The target is a bacterial DUF1330 domain-containing protein, and the sequence used here may be just one domain of it. The site lies where helices meet a set of strands and their adjoining loops, and the binder is a 121-residue nanobody.

Target sequence: MAAYIIFDVEVTKPEMADDYLKLANESLTPFQSKTIVHGGVVEVLEGDWEPERVVVVEFESMEQARQWYMSPAYTKAKDILRRAASCNVILIEGV

Starting nanobody: QVQLVESGGGLVQAGGSLRLSCTASGYTLGISIMAWYRQAPGKERELVAAITSGGSTDYADSVKGRFTISRDNTKNTVSLQMDSLKPEDTAVYYCNAVLENPMFGTTSDFWGQGTQVTVSS

Predicted structure:
């Protein structure tokens, strides 16, 4: 079953963008993943949730998604992201 | 973090054909657009053709119907088939790749060293 990691991101230090991208992309190399939402335009249809930027990454399974998210390689990128943005991140099983 | 290597340039007679190739290496999963630009002596660099990862293409008016861009996402290779070449197509052709940063909403451009195409009359 596919799995999805969803990032709800508000960037506060845009100058850290390249440092994050390099490490995040390197961390994904051993995994089968696909970014399926690339921070496209968000239209709020109802409710109080008003995300600025949403990124969705698809993985082959919940276990693959967890292994990536918890990997030492992504953890280096994650540390940069935590300093550069306010994030809410969830992992969801798909069909 | 992306390296681009071009090949396929050279000397060709007017009316002839040439095929350029460019291979991306390094981290390539985030490449959204690959393109060919060209620069003739004394002129500014101009877009020749571009292709998205989904296969959508765009061409400069001066090359429509004569040039065809194609992309192999598994090999991270972009090619430019150039037919019915004219002397005014003489230029250095550069490969370009656009790498997306979806988390920050930015992009980064990468460029090859360029390959010379010379079309003799």
């Amino acid at each position: 079953m596919a799995a999805y990691i969803i990032f709800d991101v508000e960037v506060t230090k845009p100058e850290m963008a390249d440092d994050y991208l390099k490490l995040a992309n390197e961390s994904l190399t051993p995994f089968q993943s696909k970014t399926i939402v690339h921070g496209g335009v968000v239209e709020v249809l109802e409710g109080d949730w008003e995300p600025e930027r949403v990124v969705v990454v698809e993985f082959e399974s919940m276990e693959q998604a967890r292994q990536w998210y918890m990997s030492p390689a992504y953890t280096k990128a994650k540390d940069i992201l935590r300093r550069a943005a306010s994030c809410n991140v969830i992992l969801i099983e798909g069909v | 973090q992306v390296q681009l290597v071009e090949s396929g340039g050279g000397l060709v007679q007017a009316g002839g054909s040439l095929r350029l190739s460019c291979t991306a290496s390094g981290y390539t999963l985030g490449i959204s657009i690959m393109a060919w630009y060209r620069q003739a002596p004394g002129k500014e660099r101009e877009l020749v053709a571009a292709i998205t990862s989904g296969g959508s293409t765009d061409y400069a008016d001066s090359v429509k119907g004569r040039f065809t861009i194609s992309r192999d996402n598994t090999k991270n290779t972009v090619s430019l088939q150039m037919d019915s070449l004219k002397p005014e197509d003489t230029a250095v052709y550069y490969c370009n790749a656009v790498l997306e940063n979806p988390m920050f909403g930015t992009t980064s451009d990468f460029w090859g060293q360029g390959t010379q195409v010379t079309v003799s009359s």

Numbering runs sequentially along each chain and follows no antibody convention. All structures and effects on binding described here come from prediction, with no laboratory test behind them.

At the start, CDR3 makes most of the contacts. Its Asn101, Pro102, Met103 and Phe104 run between the target's helices and strands, while CDR1 meets target Asn25 through Tyr27. Each trial makes one change to the incumbent, the best design up to that point.

## Trial 1: position 28

The first change, p.Thr28Ala, is in CDR1, where the binder's threonine has no persistent contact with the target. In our computational screen, it is predicted to strengthen binding, and the variant becomes the incumbent.

Ala28 rests against target Leu28 and Thr29, and its backbone hydrogen-bonds to target Asn25, as the backbone of binder Gly26 now does too. Removing the branched side chain probably lets CDR1 settle closer to the helix, bringing its main chain within reach of the asparagine.

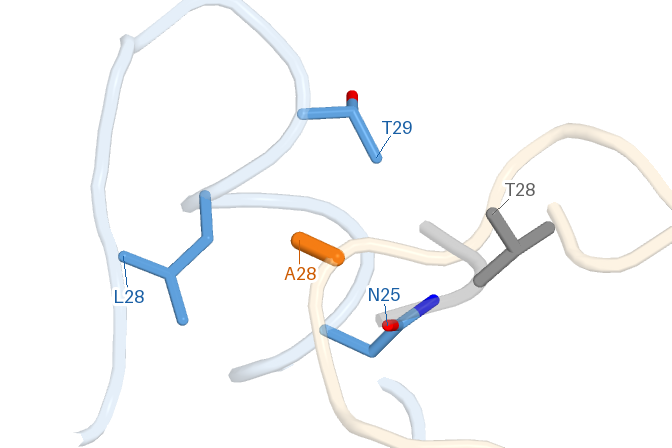
The p.Thr28Ala change near target Asn25, Leu28 and Thr29, with the old binder laid onto the new pose, the old side chain gray, the new one orange and target residues blue. Each close-up shows one of several predicted models, with close polar atoms joined by dashes; the text goes by what most predictions agree on, which may be fewer bonds.

## Trial 2: position 108

In CDR3, p.Ser108Met replaces a serine that only grazes target Asp18 and Leu21. Should the binder carry this change, its predicted affinity rises sharply, so Met108 joins Ala28 in the incumbent.

The methionine lies along target Asp18, Leu21 and Lys22, on one face of a helix. Even charged residues offer methylene groups to lean on, and a long, flexible, nonpolar side chain can likely cover those and the leucine where serine falls short.

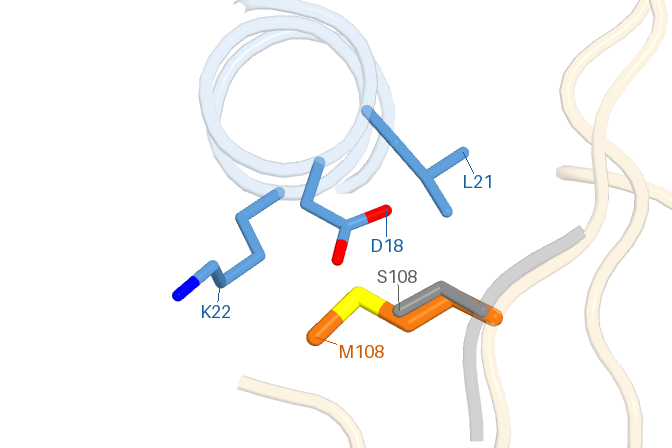
The p.Ser108Met change beside target Asp18, Leu21 and Lys22.

## Trial 3: position 102

Next is p.Pro102Leu. This CDR3 proline sits against target Thr35, His38 and Val55, with a backbone hydrogen bond to target Arg53. Versus the incumbent, the variant is predicted to be a much weaker binder, and proline stays.

Leucine keeps all of those contacts, although neighboring binder Met103 loses touch with target Val9 and Leu81. The local contacts hardly account for so large a drop. Proline's ring restricts the backbone, and my inference is that this helps hold the loop in the shape the site accepts.

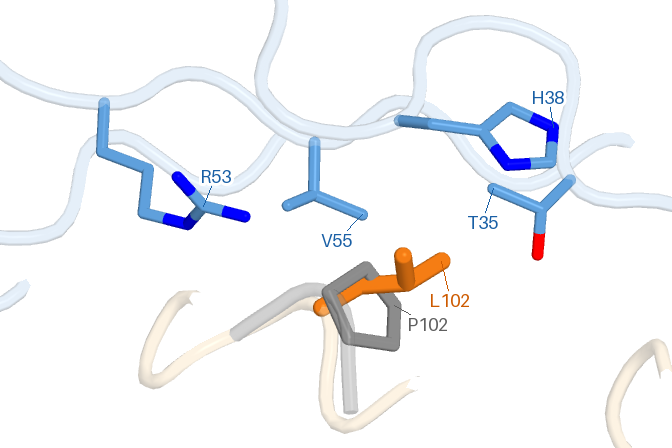
The p.Pro102Leu change with target Thr35, His38, Arg53 and Val55.

## Trial 4: position 104

The change p.Phe104Trp enlarges a CDR3 ring that occupies a mostly nonpolar pocket, lined by target Val11, Pro14, Met16, Ala17, Tyr20, Leu81 and Ala84. The screen predicts essentially unchanged binding, and the incumbent keeps phenylalanine.

Tryptophan touches the same lining and adds hydrogen bonds to the backbone of target Lys13 and Pro14. The pocket appears to have room for it. The extra bonds may simply repay the cost of taking polar groups away from water.

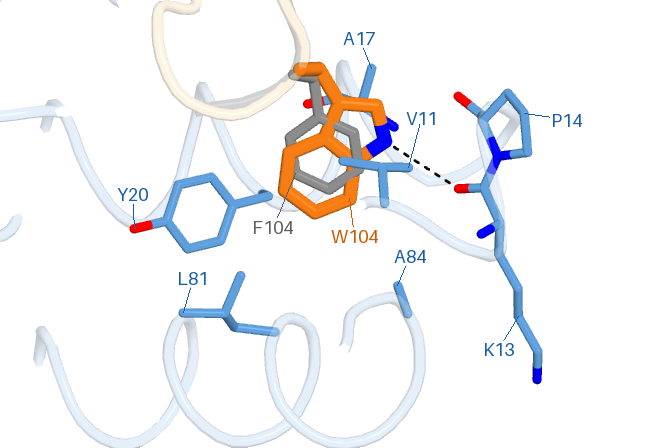
The p.Phe104Trp change among target Val11, Lys13, Pro14, Ala17, Tyr20, Leu81 and Ala84.

## Trial 5: position 107

With p.Thr107Ala, CDR3 loses a threonine that just brushes target Asp18. If the binder carries it, affinity is expected to hold about steady, and the change is not taken up.

Alanine makes the same marginal contact. Neither side chain really engages the target, so there is presumably little to gain or lose by trimming this one.

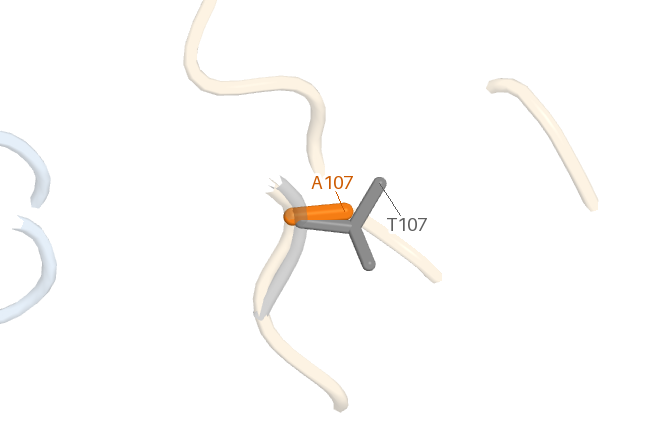
The p.Thr107Ala change, with no target residue close enough to be drawn.

## Trial 6: position 103

The change p.Met103Val shortens a CDR3 side chain that reaches into a hydrophobic cluster of target Phe7, Val9, Tyr20, Val55 and Leu81. Against the incumbent, the variant is modelled as a roughly equal binder, so methionine remains.

Valine no longer reaches Phe7 but retains the rest and gains a backbone hydrogen bond to target Arg53. Binder Thr106 also comes against target Ala17. These gains may offset the shorter reach, or the Phe7 contact may be worth little.

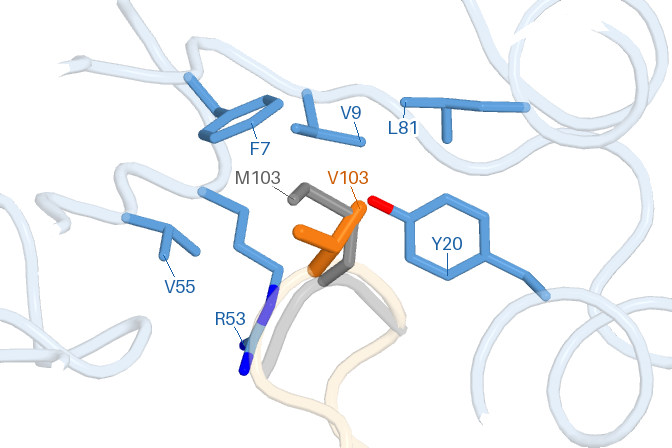
The p.Met103Val change with target Phe7, Val9, Tyr20, Arg53, Val55 and Leu81.

## Trial 7: position 102

In p.Pro102Arg, a long, charged side chain replaces the proline that meets target Thr35, His38 and Val55 and bonds through its backbone to Arg53. Our screen predicts that this weakens binding greatly, and the incumbent stands.

The variant cannot be placed reliably on the target, so there are no new contacts to read. Like leucine, arginine gives up the ring's constraint. It may also suffer from bringing bulk and positive charge close to target Arg53.

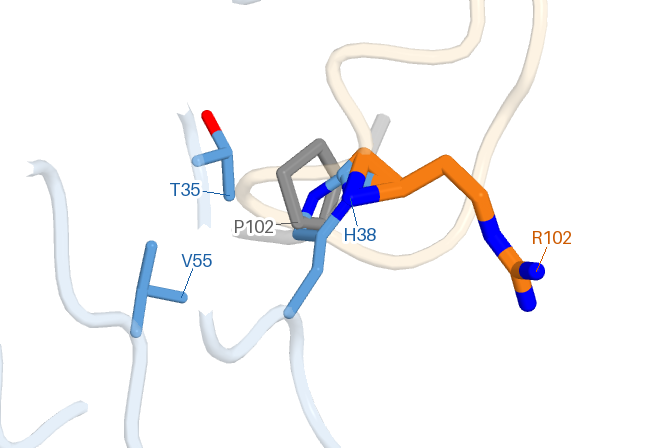
The p.Pro102Arg change with target Thr35, His38 and Val55.

## Trial 8: position 99

The change p.Leu99Ile moves the branch point of a CDR3 side chain that, in the incumbent, leans on target Asn25. With isoleucine here, predicted affinity stays about level, and leucine is retained.

Ile99 contacts target Leu21 instead, and binder Phe110 also reaches that leucine. This looks like an even trade along the same helix, with either nonpolar shape finding a surface to rest on.

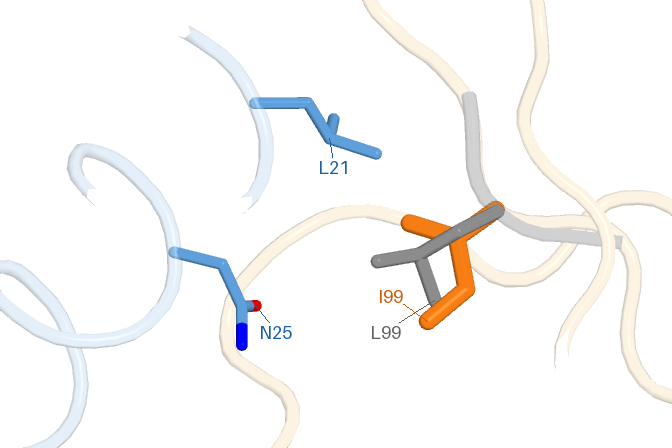
The p.Leu99Ile change beside target Leu21 and Asn25.

## Trial 9: position 101

Next, p.Asn101Asp turns an amide into a carboxylate. The CDR3 asparagine hydrogen-bonds to the backbone of target Ala17 and lies against target Leu21. Compared with the incumbent, the variant is computed to be a far weaker binder and is set aside.

Aspartate keeps the Leu21 contact but loses the hydrogen bond. Because the side chains are nearly the same shape, the likely cause is chemical: asparagine can donate a hydrogen to a backbone carbonyl, and charged aspartate cannot. A negative charge beside the leucine may add to the cost.

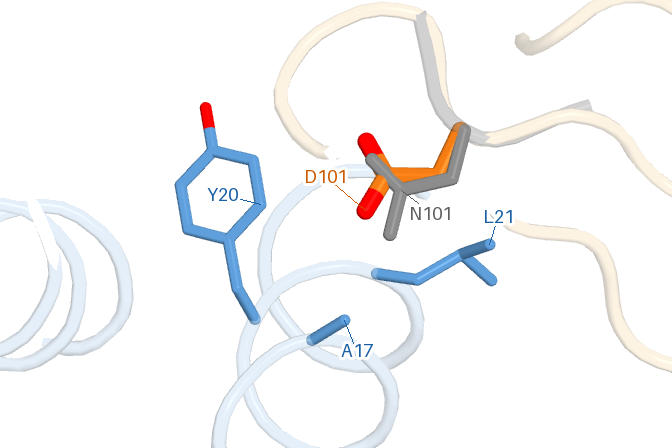
The p.Asn101Asp change with target Ala17, Tyr20 and Leu21.

## Trial 10: position 29

Back in CDR1, p.Leu29Val shortens a binder leucine that touches target Leu21, Asn25 and Leu28 and makes a backbone hydrogen bond to that asparagine. In the screen, predicted binding is much the same, and the incumbent is unchanged.

Valine preserves the hydrogen bond and the Leu21 contact but gives up the other packing, while binder Pro102 loses target Thr35. The surviving main-chain bond may matter more here than the reach of the side chain.

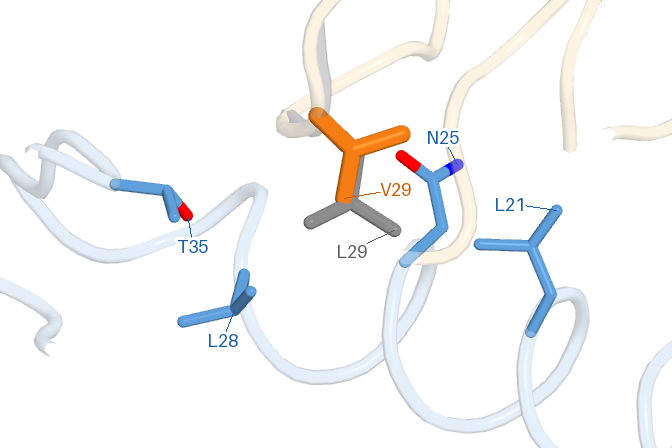
The p.Leu29Val change with target Leu21, Asn25, Leu28 and Thr35.

## Trial 11: position 108

The change p.Met108Leu puts a branched side chain in place of the methionine lying across target Asp18, Leu21 and Lys22. Should the binder carry it, affinity is expected to remain about where it is, so Met108 stays.

Leucine covers the same residues. Taken with the original serine, this suggests that the patch rewards a sizeable nonpolar group and has no particular need for sulfur or an unbranched chain.

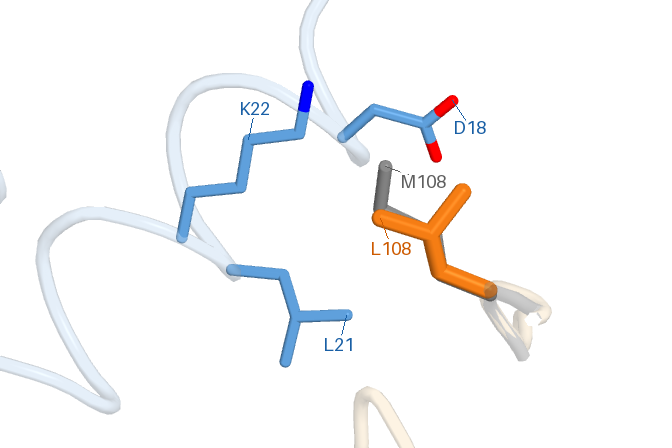
The p.Met108Leu change beside target Asp18, Leu21 and Lys22.

## Trial 12: position 104

With p.Phe104Tyr, a hydroxyl is added to the ring enclosed by target Val11, Pro14, Met16, Ala17, Tyr20, Leu81 and Ala84. Versus the incumbent, the variant is predicted to bind far more weakly, and phenylalanine is kept.

No trustworthy bound structure emerges, so any explanation is tentative. Size alone is unlikely, since the larger tryptophan is tolerated. Tyrosine carries its polar group at the very tip of the ring, where it may meet nonpolar lining without a partner, whereas tryptophan finds backbone to bond with.

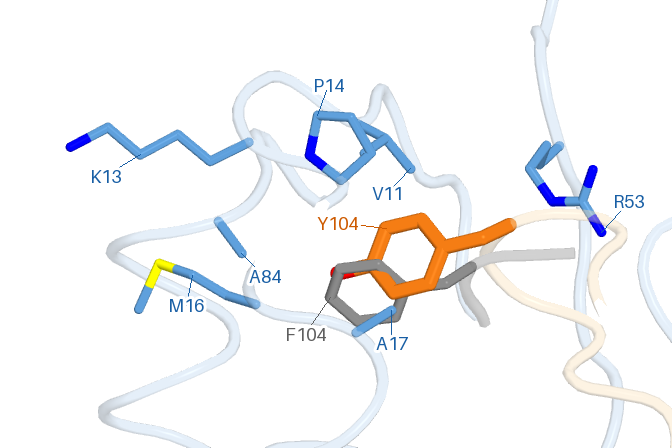
The p.Phe104Tyr change with target Val11, Lys13, Pro14, Met16, Ala17, Arg53 and Ala84.

## Trial 13: position 102

The change p.Pro102Gly removes the ring that contacts target Thr35, His38 and Val55, at the residue whose backbone bonds to Arg53. Our screen predicts a large loss of binding, and proline again remains.

Glycine keeps the Arg53 bond and adds a backbone hydrogen bond to target His38, but the packing is gone. Nonpolar, charged and minimal replacements all fare badly, and each frees the backbone. That supports the inference that proline's compact, rigid ring is what suits this spot.

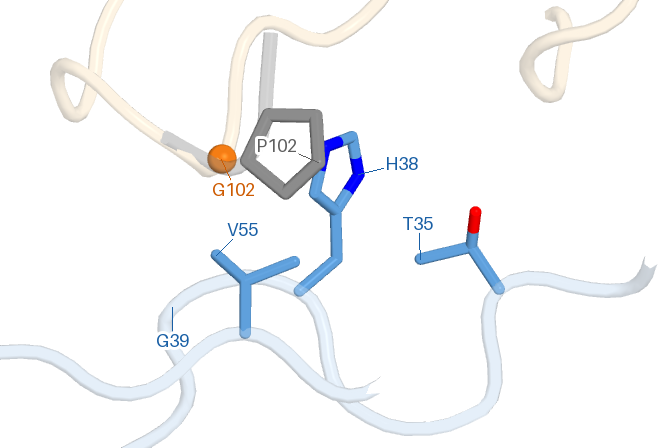
The p.Pro102Gly change with target Thr35, His38, Gly39 and Val55.

## Trial 14: position 30

In CDR1, p.Gly30Leu adds a side chain where the glycine has no lasting contact with the target. If the binder carries this change, its predicted affinity rises, and the variant becomes the incumbent, with Leu30 alongside Ala28 and Met108.

The new leucine lies against target His38, while binder Leu29 lets go of target Leu21. A histidine ring offers a flat surface to an aliphatic group, and covering it probably outweighs the lost contact. Replacing glycine may also steady the loop.

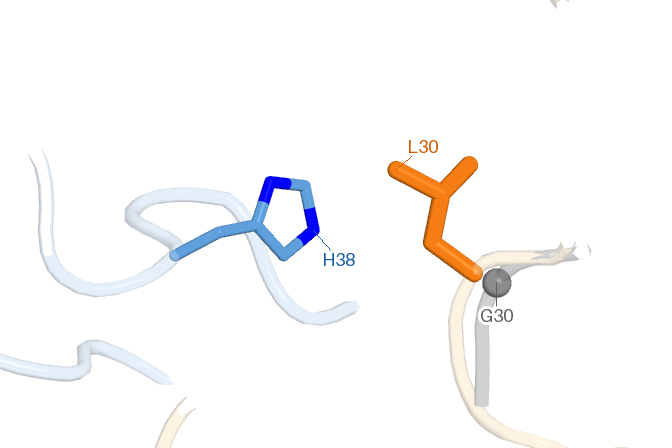
The p.Gly30Leu change next to target His38.

## Trial 15: position 101

Next, p.Asn101Thr substitutes a shorter, branched polar residue for the asparagine that bonds to the backbone of target Ala17 and touches Leu21. Against the incumbent, the variant is modelled as much the weaker binder, and it is dropped.

Threonine still meets Leu21, but the hydrogen bond disappears. Binder Leu29 regains target Leu21, while binder Leu99 loses target Asn25 and binder Phe104 loses target Pro14. Threonine is neutral, so charge cannot explain both substitutions here. What it shares with aspartate is the missing Ala17 bond, which probably anchors the loop and needs a donor of the right reach.

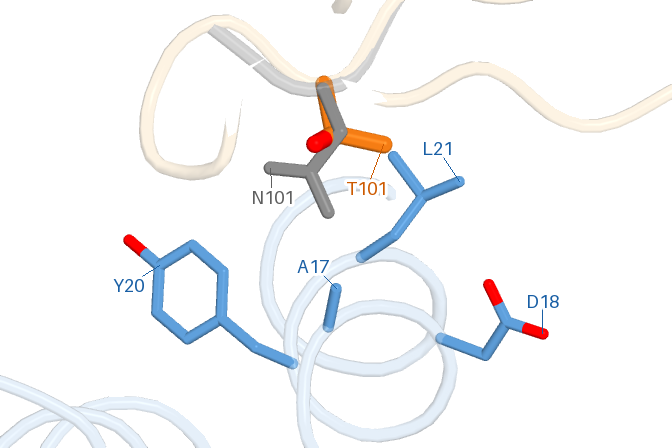
The p.Asn101Thr change with target Ala17, Asp18, Tyr20 and Leu21.

## Trial 16: position 103

The change p.Met103Phe puts an aromatic ring where methionine contacts target Phe7, Val9, Tyr20, Val55 and Leu81. The screen predicts little difference in binding, and methionine stays.

Phenylalanine touches Phe7, Tyr20 and Val55 but not Val9 or Leu81. With valine also tolerated, this cluster seems to accept varied hydrophobic shapes. The same contacts are lost with p.Pro102Leu, so their loss alone is unlikely to explain that result.

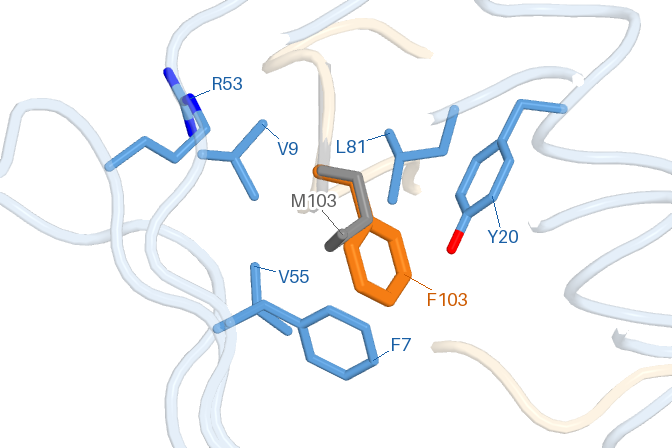
The p.Met103Phe change with target Phe7, Val9, Tyr20, Arg53, Val55 and Leu81.

## Trial 17: position 100

The change p.Glu100Asp shortens an acidic CDR3 residue that, in the incumbent, only skims target Leu21. With aspartate in place, affinity is expected to hold roughly steady, and glutamate is retained.

Asp100 makes glancing contact with target Leu21 and His38. The hydrogen bond from Glu100 to His38 in the starting design is already absent from the incumbent, so shortening the side chain probably has little to disturb.

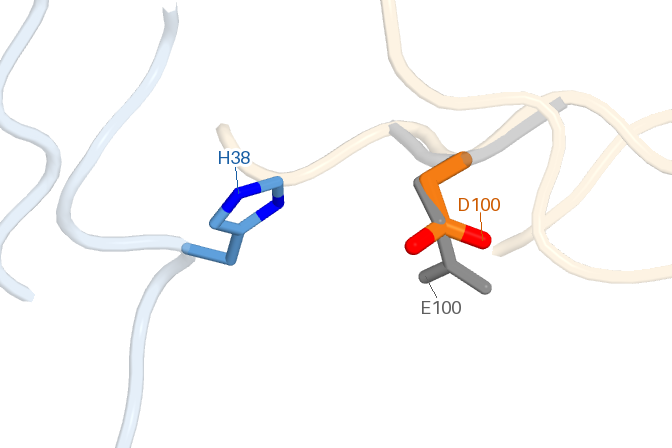
The p.Glu100Asp change near target His38.

## The final design and what the target wants

The best design overall is the incumbent from trial 14, p.Thr28Ala + p.Gly30Leu + p.Ser108Met. It is predicted to bind far better than the starting nanobody, and its interface is modelled with confidence.

Final nanobody: QVQLVESGGGLVQAGGSLRLSCTASGYALLISIMAWYRQAPGKERELVAAITSGGSTDYADSVKGRFTISRDNTKNTVSLQMDSLKPEDTAVYYCNAVLENPMFGTTMDFWGQGTQVTVSS

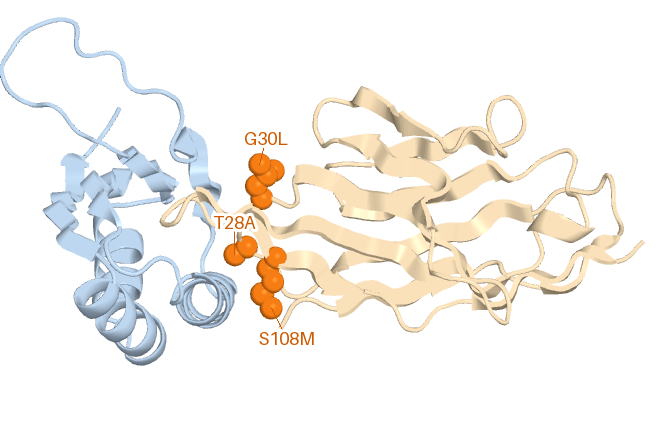
The whole final complex, with the target pale blue, the binder pale orange and the side chains that differ from the start as orange spheres.

The predictions favor keeping the CDR3 core, binder residues 101 to 104. Position 101 wants asparagine, bonded to the backbone of target Ala17, and position 102 wants proline against target His38 and Val55. Position 103 takes methionine, valine or phenylalanine in the cluster around target Tyr20 and Val55. Position 104 takes phenylalanine or tryptophan in the adjoining pocket.

The predicted gains come around that core, at positions that initially touch little or nothing. They favor methionine or leucine at 108 across target Asp18, Leu21 and Lys22, leucine at 30 against target His38, and a small alanine at 28, with the CDR1 backbone bonding to target Asn25. Binder positions 29, 99, 100 and 107 tolerate the modest changes tried, with no clear benefit.

On the same computed evidence, the things to avoid are replacing Pro102, giving up the hydrogen bond from Asn101, and putting tyrosine at 104.